Researcher: The target is the DUF1840 domain-containing protein from Rhodoferax sp. PAMC 29310.

Target sequence: MLYKFKSRNTGDIIMLQTHAEHILEIIGRDIANGNASQGILVSDQIPAAVAALQAAITDEDSARAAAVAQALANHEPPPKFSELALRQRAQPLIEMLGRCQKTGDDVVWGV

Starting minibinder: NRMRRELRELLLAALRQWSRNGFFAFAFLFDDEEALEFYVNYMVEVIEEFEEEYKDELSPELRERIRSFLERMRQLDDPREKLEFLKRFAKNV

Computed backbone of the complex, before any changes:
Amino acid sequence: MLYKFKSRNTGDIIMLQTHAEHILEIIGRDIANGNASQGILVSDQIPAAVAALQAAITDEDSARAAAVAQALANHEPPPKFSELALRQRAQPLIEMLGRCQKTGDDVVWGV
Amino acid sequence: NRMRRELRELLLAALRQWSRNGFFAFAFLFDDEEALEFYVNYMVEVIEEFEEEYKDELSPELRERIRSFLERMRQLDDPREKLEFLKRFAKNV
């Protein structure tokens, strides 16, 4: 399943369901039982959503860097990560949110 | 029909949004094979899910191009060849 995020001043963003649900959970949405399959992020909520995403990105980047450092300290090959980093997966939505924050527009999905 | 045009535009939008990702742009510039492999595999999955979700609404022409693209991508092993084929596919959507 694909999620489609829309706003008045941007092109649509398509994202794989598992990636979209993870991002929406980071923003504080309830993803259980398809509860996040549609929704709205009003412009007033955008600063908090961006802050949550950037904090989660920093946390993942730090954890991945720590795992690499641990492997080097143990004389082991660096780990291969099986998932595309959150920073890369979230970048299109963060860009949309940033534009909508400037214009006062909302972001909707599932509609 | 309008639905077919809208789905074509949606696929184009998806292809463009990921090609402009800063991490992938850096990987393209410096020929980082591992990052290129992540990019092409991610885009194949997006295109697969797009076709599955909209297969009954897509034009027969676009459906066939997507199926042909996915079949060819399964045959390729080199991430650089996959990337060039993905770029060619995106231009012809």

Modeller: Every structure and outcome here reflects a computed view of the interface, not a laboratory measurement.

Researcher: What happens with the binder mutations F26A and E49A?

Modeller: The pair ranks higher and is kept. On helix 2, E49 hydrogen-bonds to the target's M1 backbone and contacts its L2 and L16; alanine retains only L2. Position 26, on helix 1, makes no lasting contact either way. Binder V46 gains target I14, but the contacts don't clearly explain the improvement.

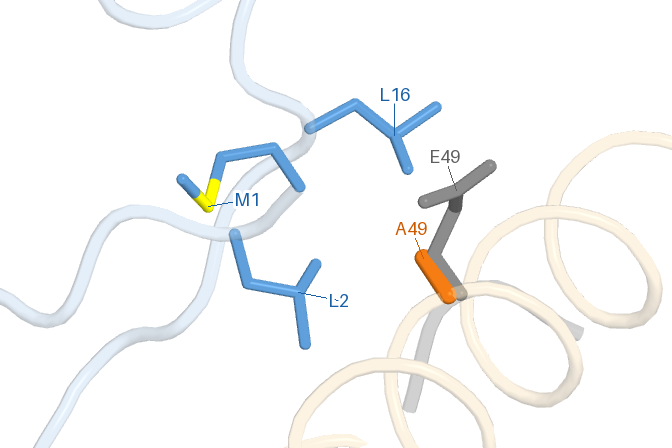
E49A beside target M1, L2 and L16, with the old side chain gray, the new one orange and target residues blue. Each close-up shows one of several predicted models, with close polar atoms joined by dashes; a bond that most other predictions lack is treated as absent in the text.

Researcher: What about adding F38S and V46I, on helix 2?

Modeller: The calculation favors them, so both carry forward. Isoleucine keeps valine's contacts with target I14 and L16 and also reaches M15, perhaps filling this hydrophobic strand surface better. Position 38 only grazes a target loop before and after. Neither mutation can be credited alone.

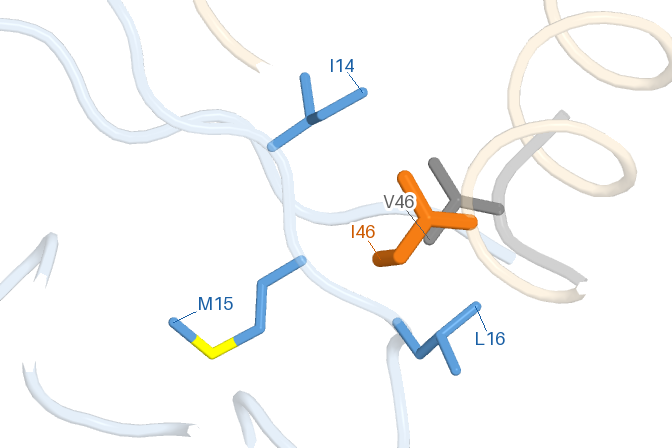
V46I with target I14, M15 and L16.

Researcher: And W18S, on helix 1?

Modeller: It is predicted to be neutral, and W18 stays. The tryptophan rests against target R89 and P92, while serine makes no consistent contact, so that packing apparently contributes little.

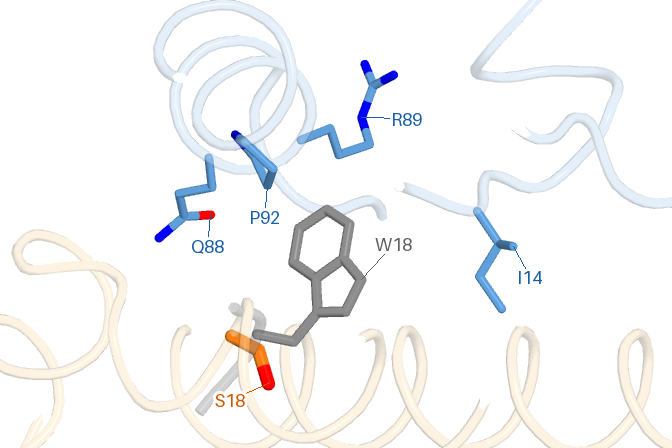
W18S near target Q88, R89 and P92.

Researcher: How do E45R and I46E fare?

Modeller: They rank far lower and are dropped. The binder can no longer be placed reliably. Its E45 lay against target L16, and its I46 against I14, M15 and L16. Burying a carboxylate there is probably costly, though the arginine may contribute.

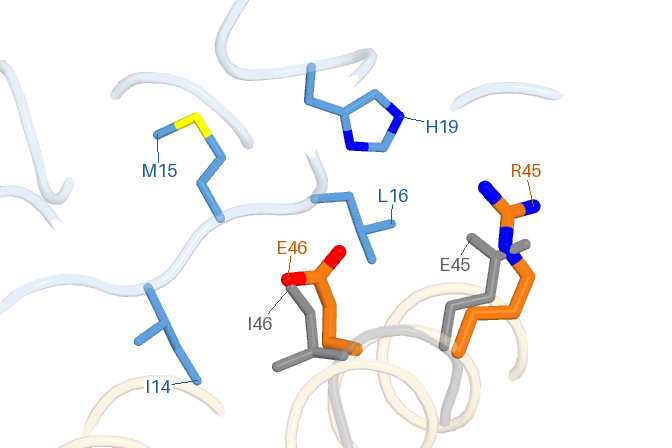
I46E and E45R overlaid on the earlier pose, with target I14, M15, L16 and H19.

Researcher: What does L10M do on helix 1?

Modeller: Predicted affinity is lower, so leucine stays. Methionine keeps target I14 but trades K4 for L2, and binder I46 loses target M15. Despite contacts gained elsewhere, the branched leucine seems to fit better.

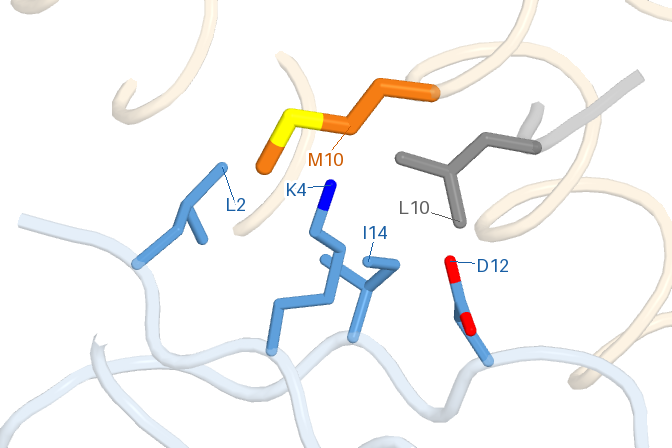
L10M among target L2, K4, D12 and I14.

Researcher: And E45A alone?

Modeller: The ranking is about the same, and the mutation isn't adopted. Alanine still touches target L16, suggesting that the glutamate's charge matters little here.

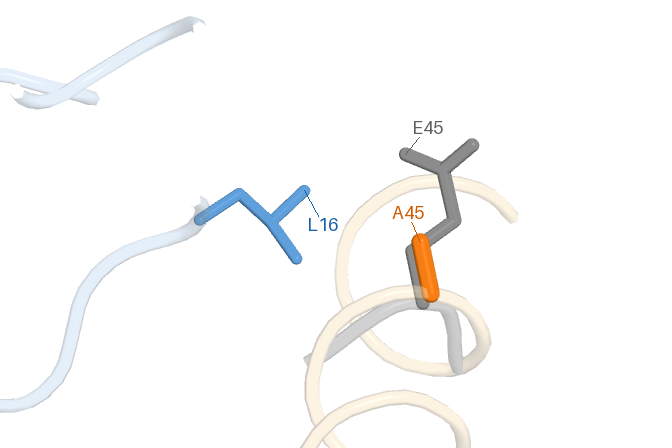
E45A beside target L16.

Researcher: What comes of N21L, A25Y and I46Y together?

Modeller: The calculation strongly disfavors them, and none is kept. The variant has no dependable pose. Beforehand, binder N21 hydrogen-bonds to target Q91 and the Q88 backbone, which a leucine side chain cannot do. Tyrosine might also crowd target Q88 from position 25, or the hydrophobic strand from 46.

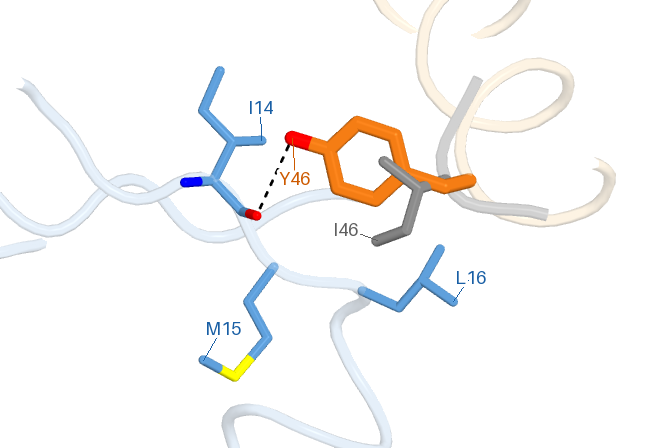
I46Y with target I14, M15 and L16.

Researcher: How about E34T, I46M and F50S, all on helix 2?

Modeller: Predicted affinity is much lower, so they are discarded. Threonine loses the salt bridge to target K80, and serine gives up phenylalanine's packing on target I14. Methionine keeps isoleucine's partners. Contacts along binder helix 1 shift too, so the cause may be shared.

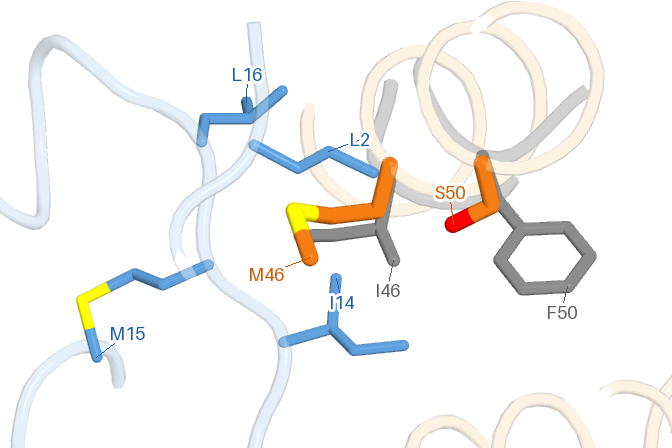
I46M and F50S with target L2, I14, M15 and L16.

Researcher: And the trial of Q17F, E34D and F50L?

Modeller: It ranks lower and is set aside. On helix 1, residue 17 leaves target I13 for Q88 and Q91, keeping P92. The shorter aspartate still touches target K80 but loses the salt bridge, and residue 50 moves from target I14 to L2. Any of these could matter.

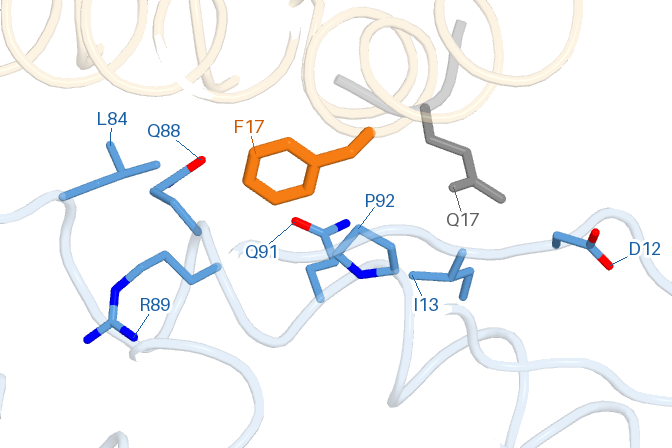
Q17F near target I13, Q88, Q91 and P92.

Researcher: What about A14S, Q17W and N21T, on helix 1?

Modeller: They are predicted to be beneficial, and this becomes the best design so far. Tryptophan spans target T10, G11 and I13 on one side and E95, M96 and R99 on the other, hydrogen-bonding to the G11 backbone. Residue 14 gains hydrogen bonds to the target backbone at D12 and I14. Threonine gives up asparagine's hydrogen bonds but lies against target Q91 and E95. The broad indole ring plausibly helps, though this trial doesn't isolate it.

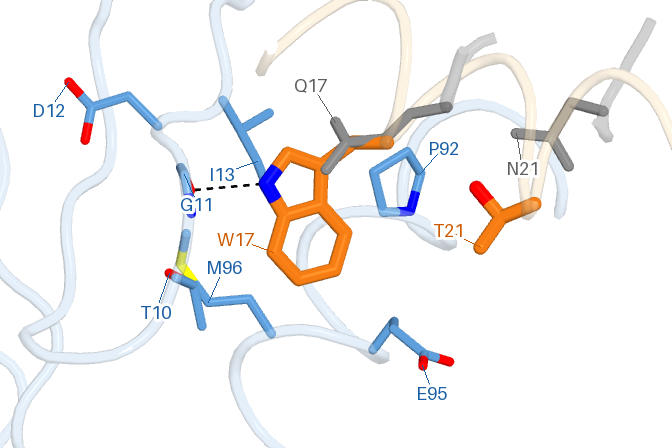
Q17W and N21T with target T10, G11, I13, E95 and M96.

Researcher: How do L11V, A13L and A49L compare with that?

Modeller: They rank far lower and are rejected. No trustworthy pose emerges. Binder A13 sits against target G11, where leucine may lack room. Binder L11 has no regular target contact, and A49 touches target L2, but neither mutation there can be ruled out.

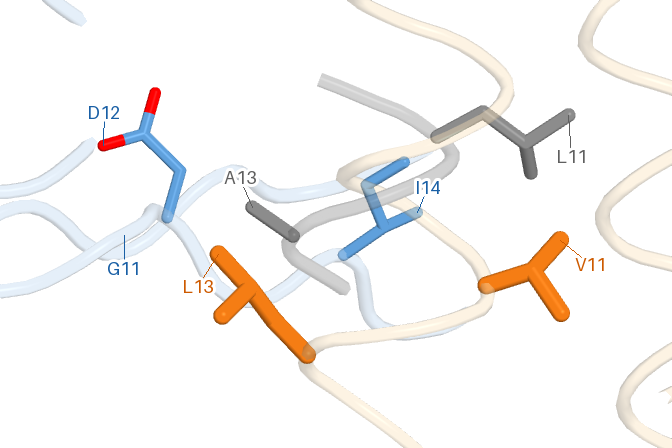
A13L and L11V overlaid on the earlier pose, with target G11, D12 and I14.

Researcher: And A49L paired with E34R?

Modeller: That pair is disfavored by the calculation and left out. Leucine touches target L2 just as alanine does. Arginine hydrogen-bonds to the target's P79 backbone but brings a positive charge near its K80, which may be unfavorable. Binder Y42 also loses its hydrogen bond to target H19 and its contact with R89.

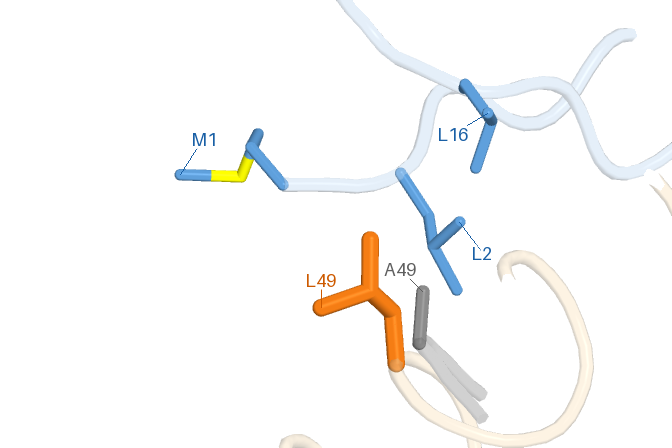
A49L beside target M1, L2 and L16.

Researcher: What do Y42R and F50H do on helix 2?

Modeller: They are predicted to be strongly deleterious, so both original residues stay. The variant's placement is uncertain. Binder Y42 had contacted target H19, L84 and R89, while F50 covered target L2 and I14. Arginine might be repelled by R89, and histidine is a more polar partner for that hydrophobic pair.

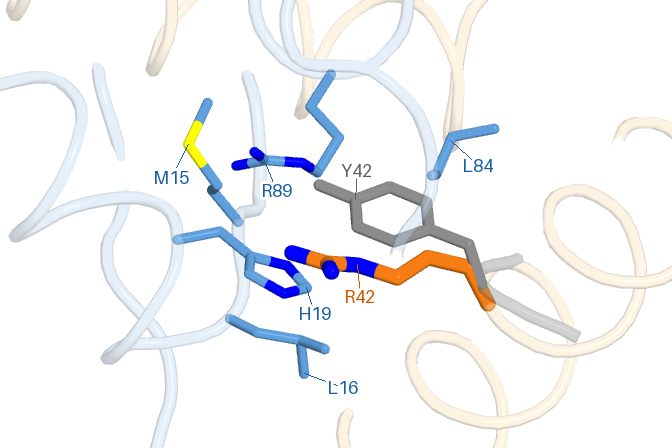
Y42R overlaid on the earlier pose, with target H19, L84 and R89.

Researcher: How does the design respond to S14R and T21H?

Modeller: Predicted affinity falls, and neither is retained. Residue 14 keeps its hydrogen bond to target I14 but loses the one to D12, and histidine only brushes target E95. Binder A13 and W17 both lose target G11, suggesting that the larger side chains nudge helix 1 away from that loop.

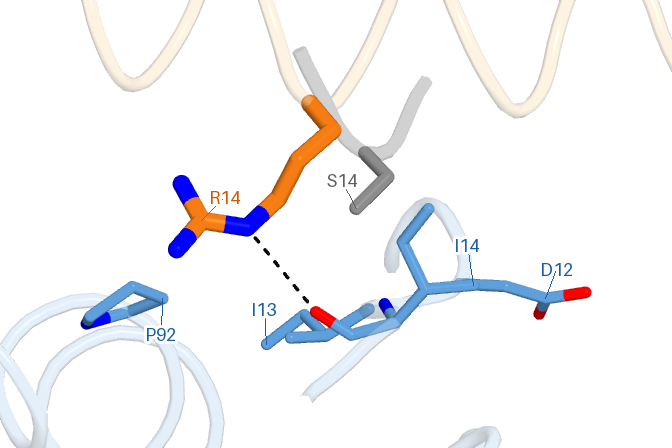
S14R with target D12, I13, I14 and P92.

Researcher: What about W17Y, Y42A and E45L?

Modeller: The combination ranks far lower and is dropped. Tyrosine at 17 keeps most of tryptophan's partners but loses target R99 and the hydrogen bond to G11. Alanine at 42 loses target H19 and R89 and scarcely reaches L84, while residue 45 still meets target L16. Either aromatic replacement could account for much of the loss.

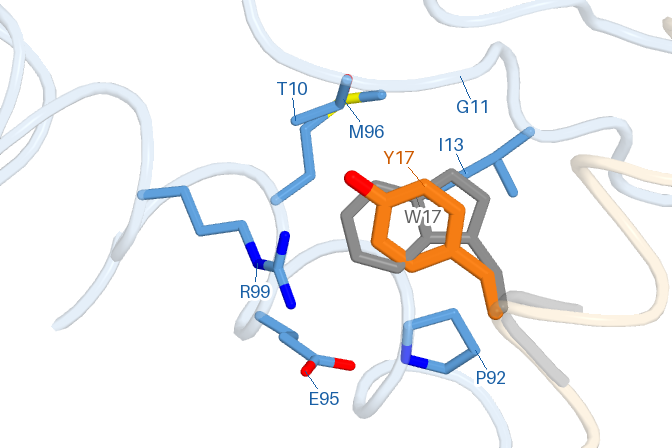
W17Y among target T10, G11, I13, E95, M96 and R99.

Researcher: And S38N, on helix 2?

Modeller: Predicted affinity is higher, and the mutation joins the best design so far. Serine rests only on target L84; asparagine adds S82 and E83 and a hydrogen bond to the F81 backbone. Binder E34 now bonds to that backbone too. The longer polar side chain seems suited to this loop's available backbone groups.

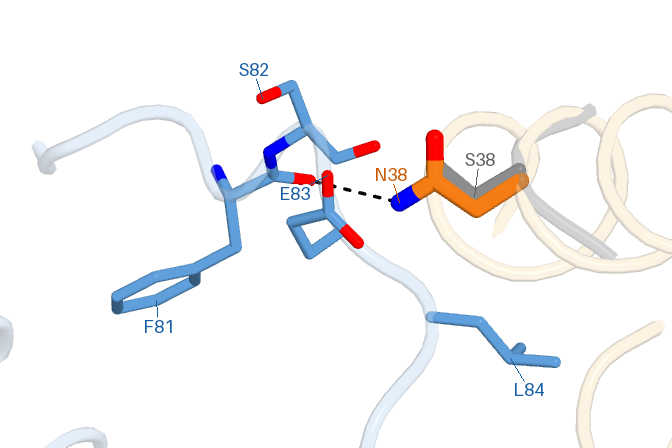
S38N beside target F81, S82, E83 and L84.

Researcher: What happens with W17D, L29N and D31L?

Modeller: The calculation disfavors them, and they aren't carried forward. Aspartate only skims target D12, I13 and P92, giving up tryptophan's broad packing. Binder residue 29, on helix 1, loses a faint contact with target Q88, and loop residue 31 has no stable contact either way.

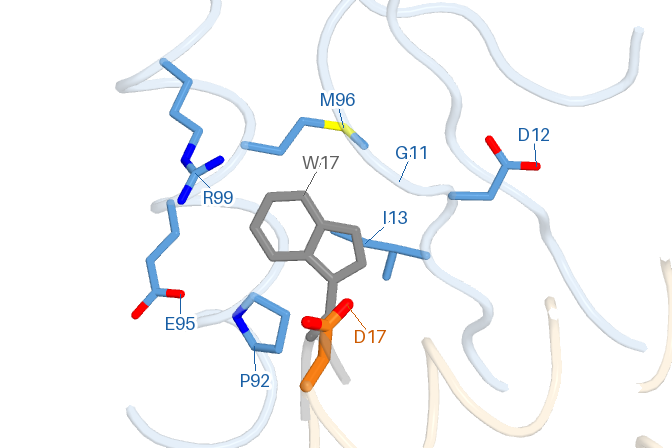
W17D with target G11, I13, E95, M96 and R99.

Researcher: And W17D by itself?

Modeller: It also ranks lower, so tryptophan stays. The same packing disappears, binder A13 loses target G11, and binder S14 loses its hydrogen bond to target I14. This mutation alone is enough to lower predicted affinity, probably because a small charged group cannot fill the indole's space.

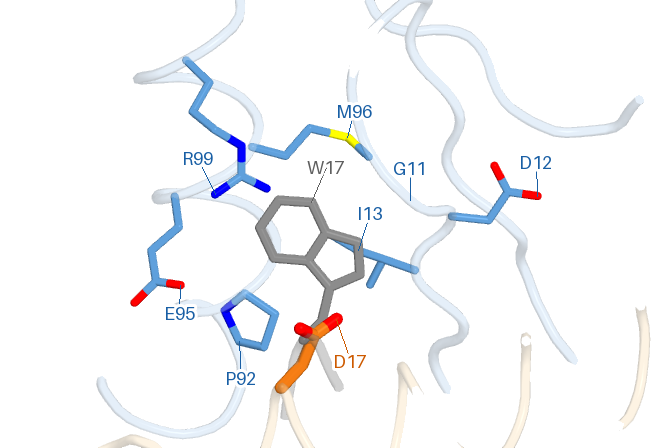
W17D near target G11, D12, I13 and P92.

Researcher: Which design comes out best overall?

Modeller: The one carrying A14S, Q17W, N21T, F26A, F38N (by way of serine), V46I and E49A. It ranks far higher than the start, and its interface is predicted with confidence.

Final design: NRMRRELRELLLASLRWWSRTGFFAAAFLFDDEEALENYVNYMVEIIEAFEEEYKDELSPELRERIRSFLERMRQLDDPREKLEFLKRFAKNV

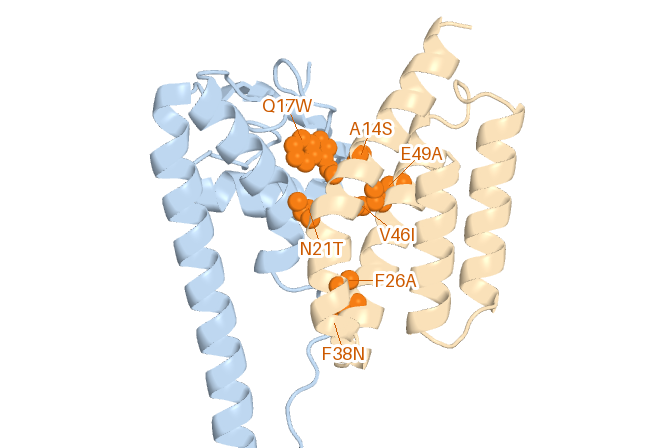
The final complex, with the target pale blue, the binder pale orange and side chains that differ from the start as orange spheres.

Researcher: So what does this target want from a binder?

Modeller: On binder helix 1, the predictions favor tryptophan at 17, bridging the target's G11 loop and its helix around M96, and leucine at 10 against target I14. Small residues at 13, 14 and 21 accompany them, with S14 hydrogen-bonding to the target backbone.

On helix 2, they favor asparagine at 38 and glutamate at 34 for the target loop from K80 to L84, and tyrosine at 42 against target H19, L84 and R89. Binder I46, A49 and F50 provide nonpolar cover for target L2, I14 and L16. Binder positions 18 and 45 each tolerate a smaller residue.

The predictions argue against aspartate at 17 and methionine at 10. Less certainly, since these mutations come in groups, they disfavor bulk at 13, 14 or 49, glutamate or tyrosine at 46, and replacing E34, Y42 or F50.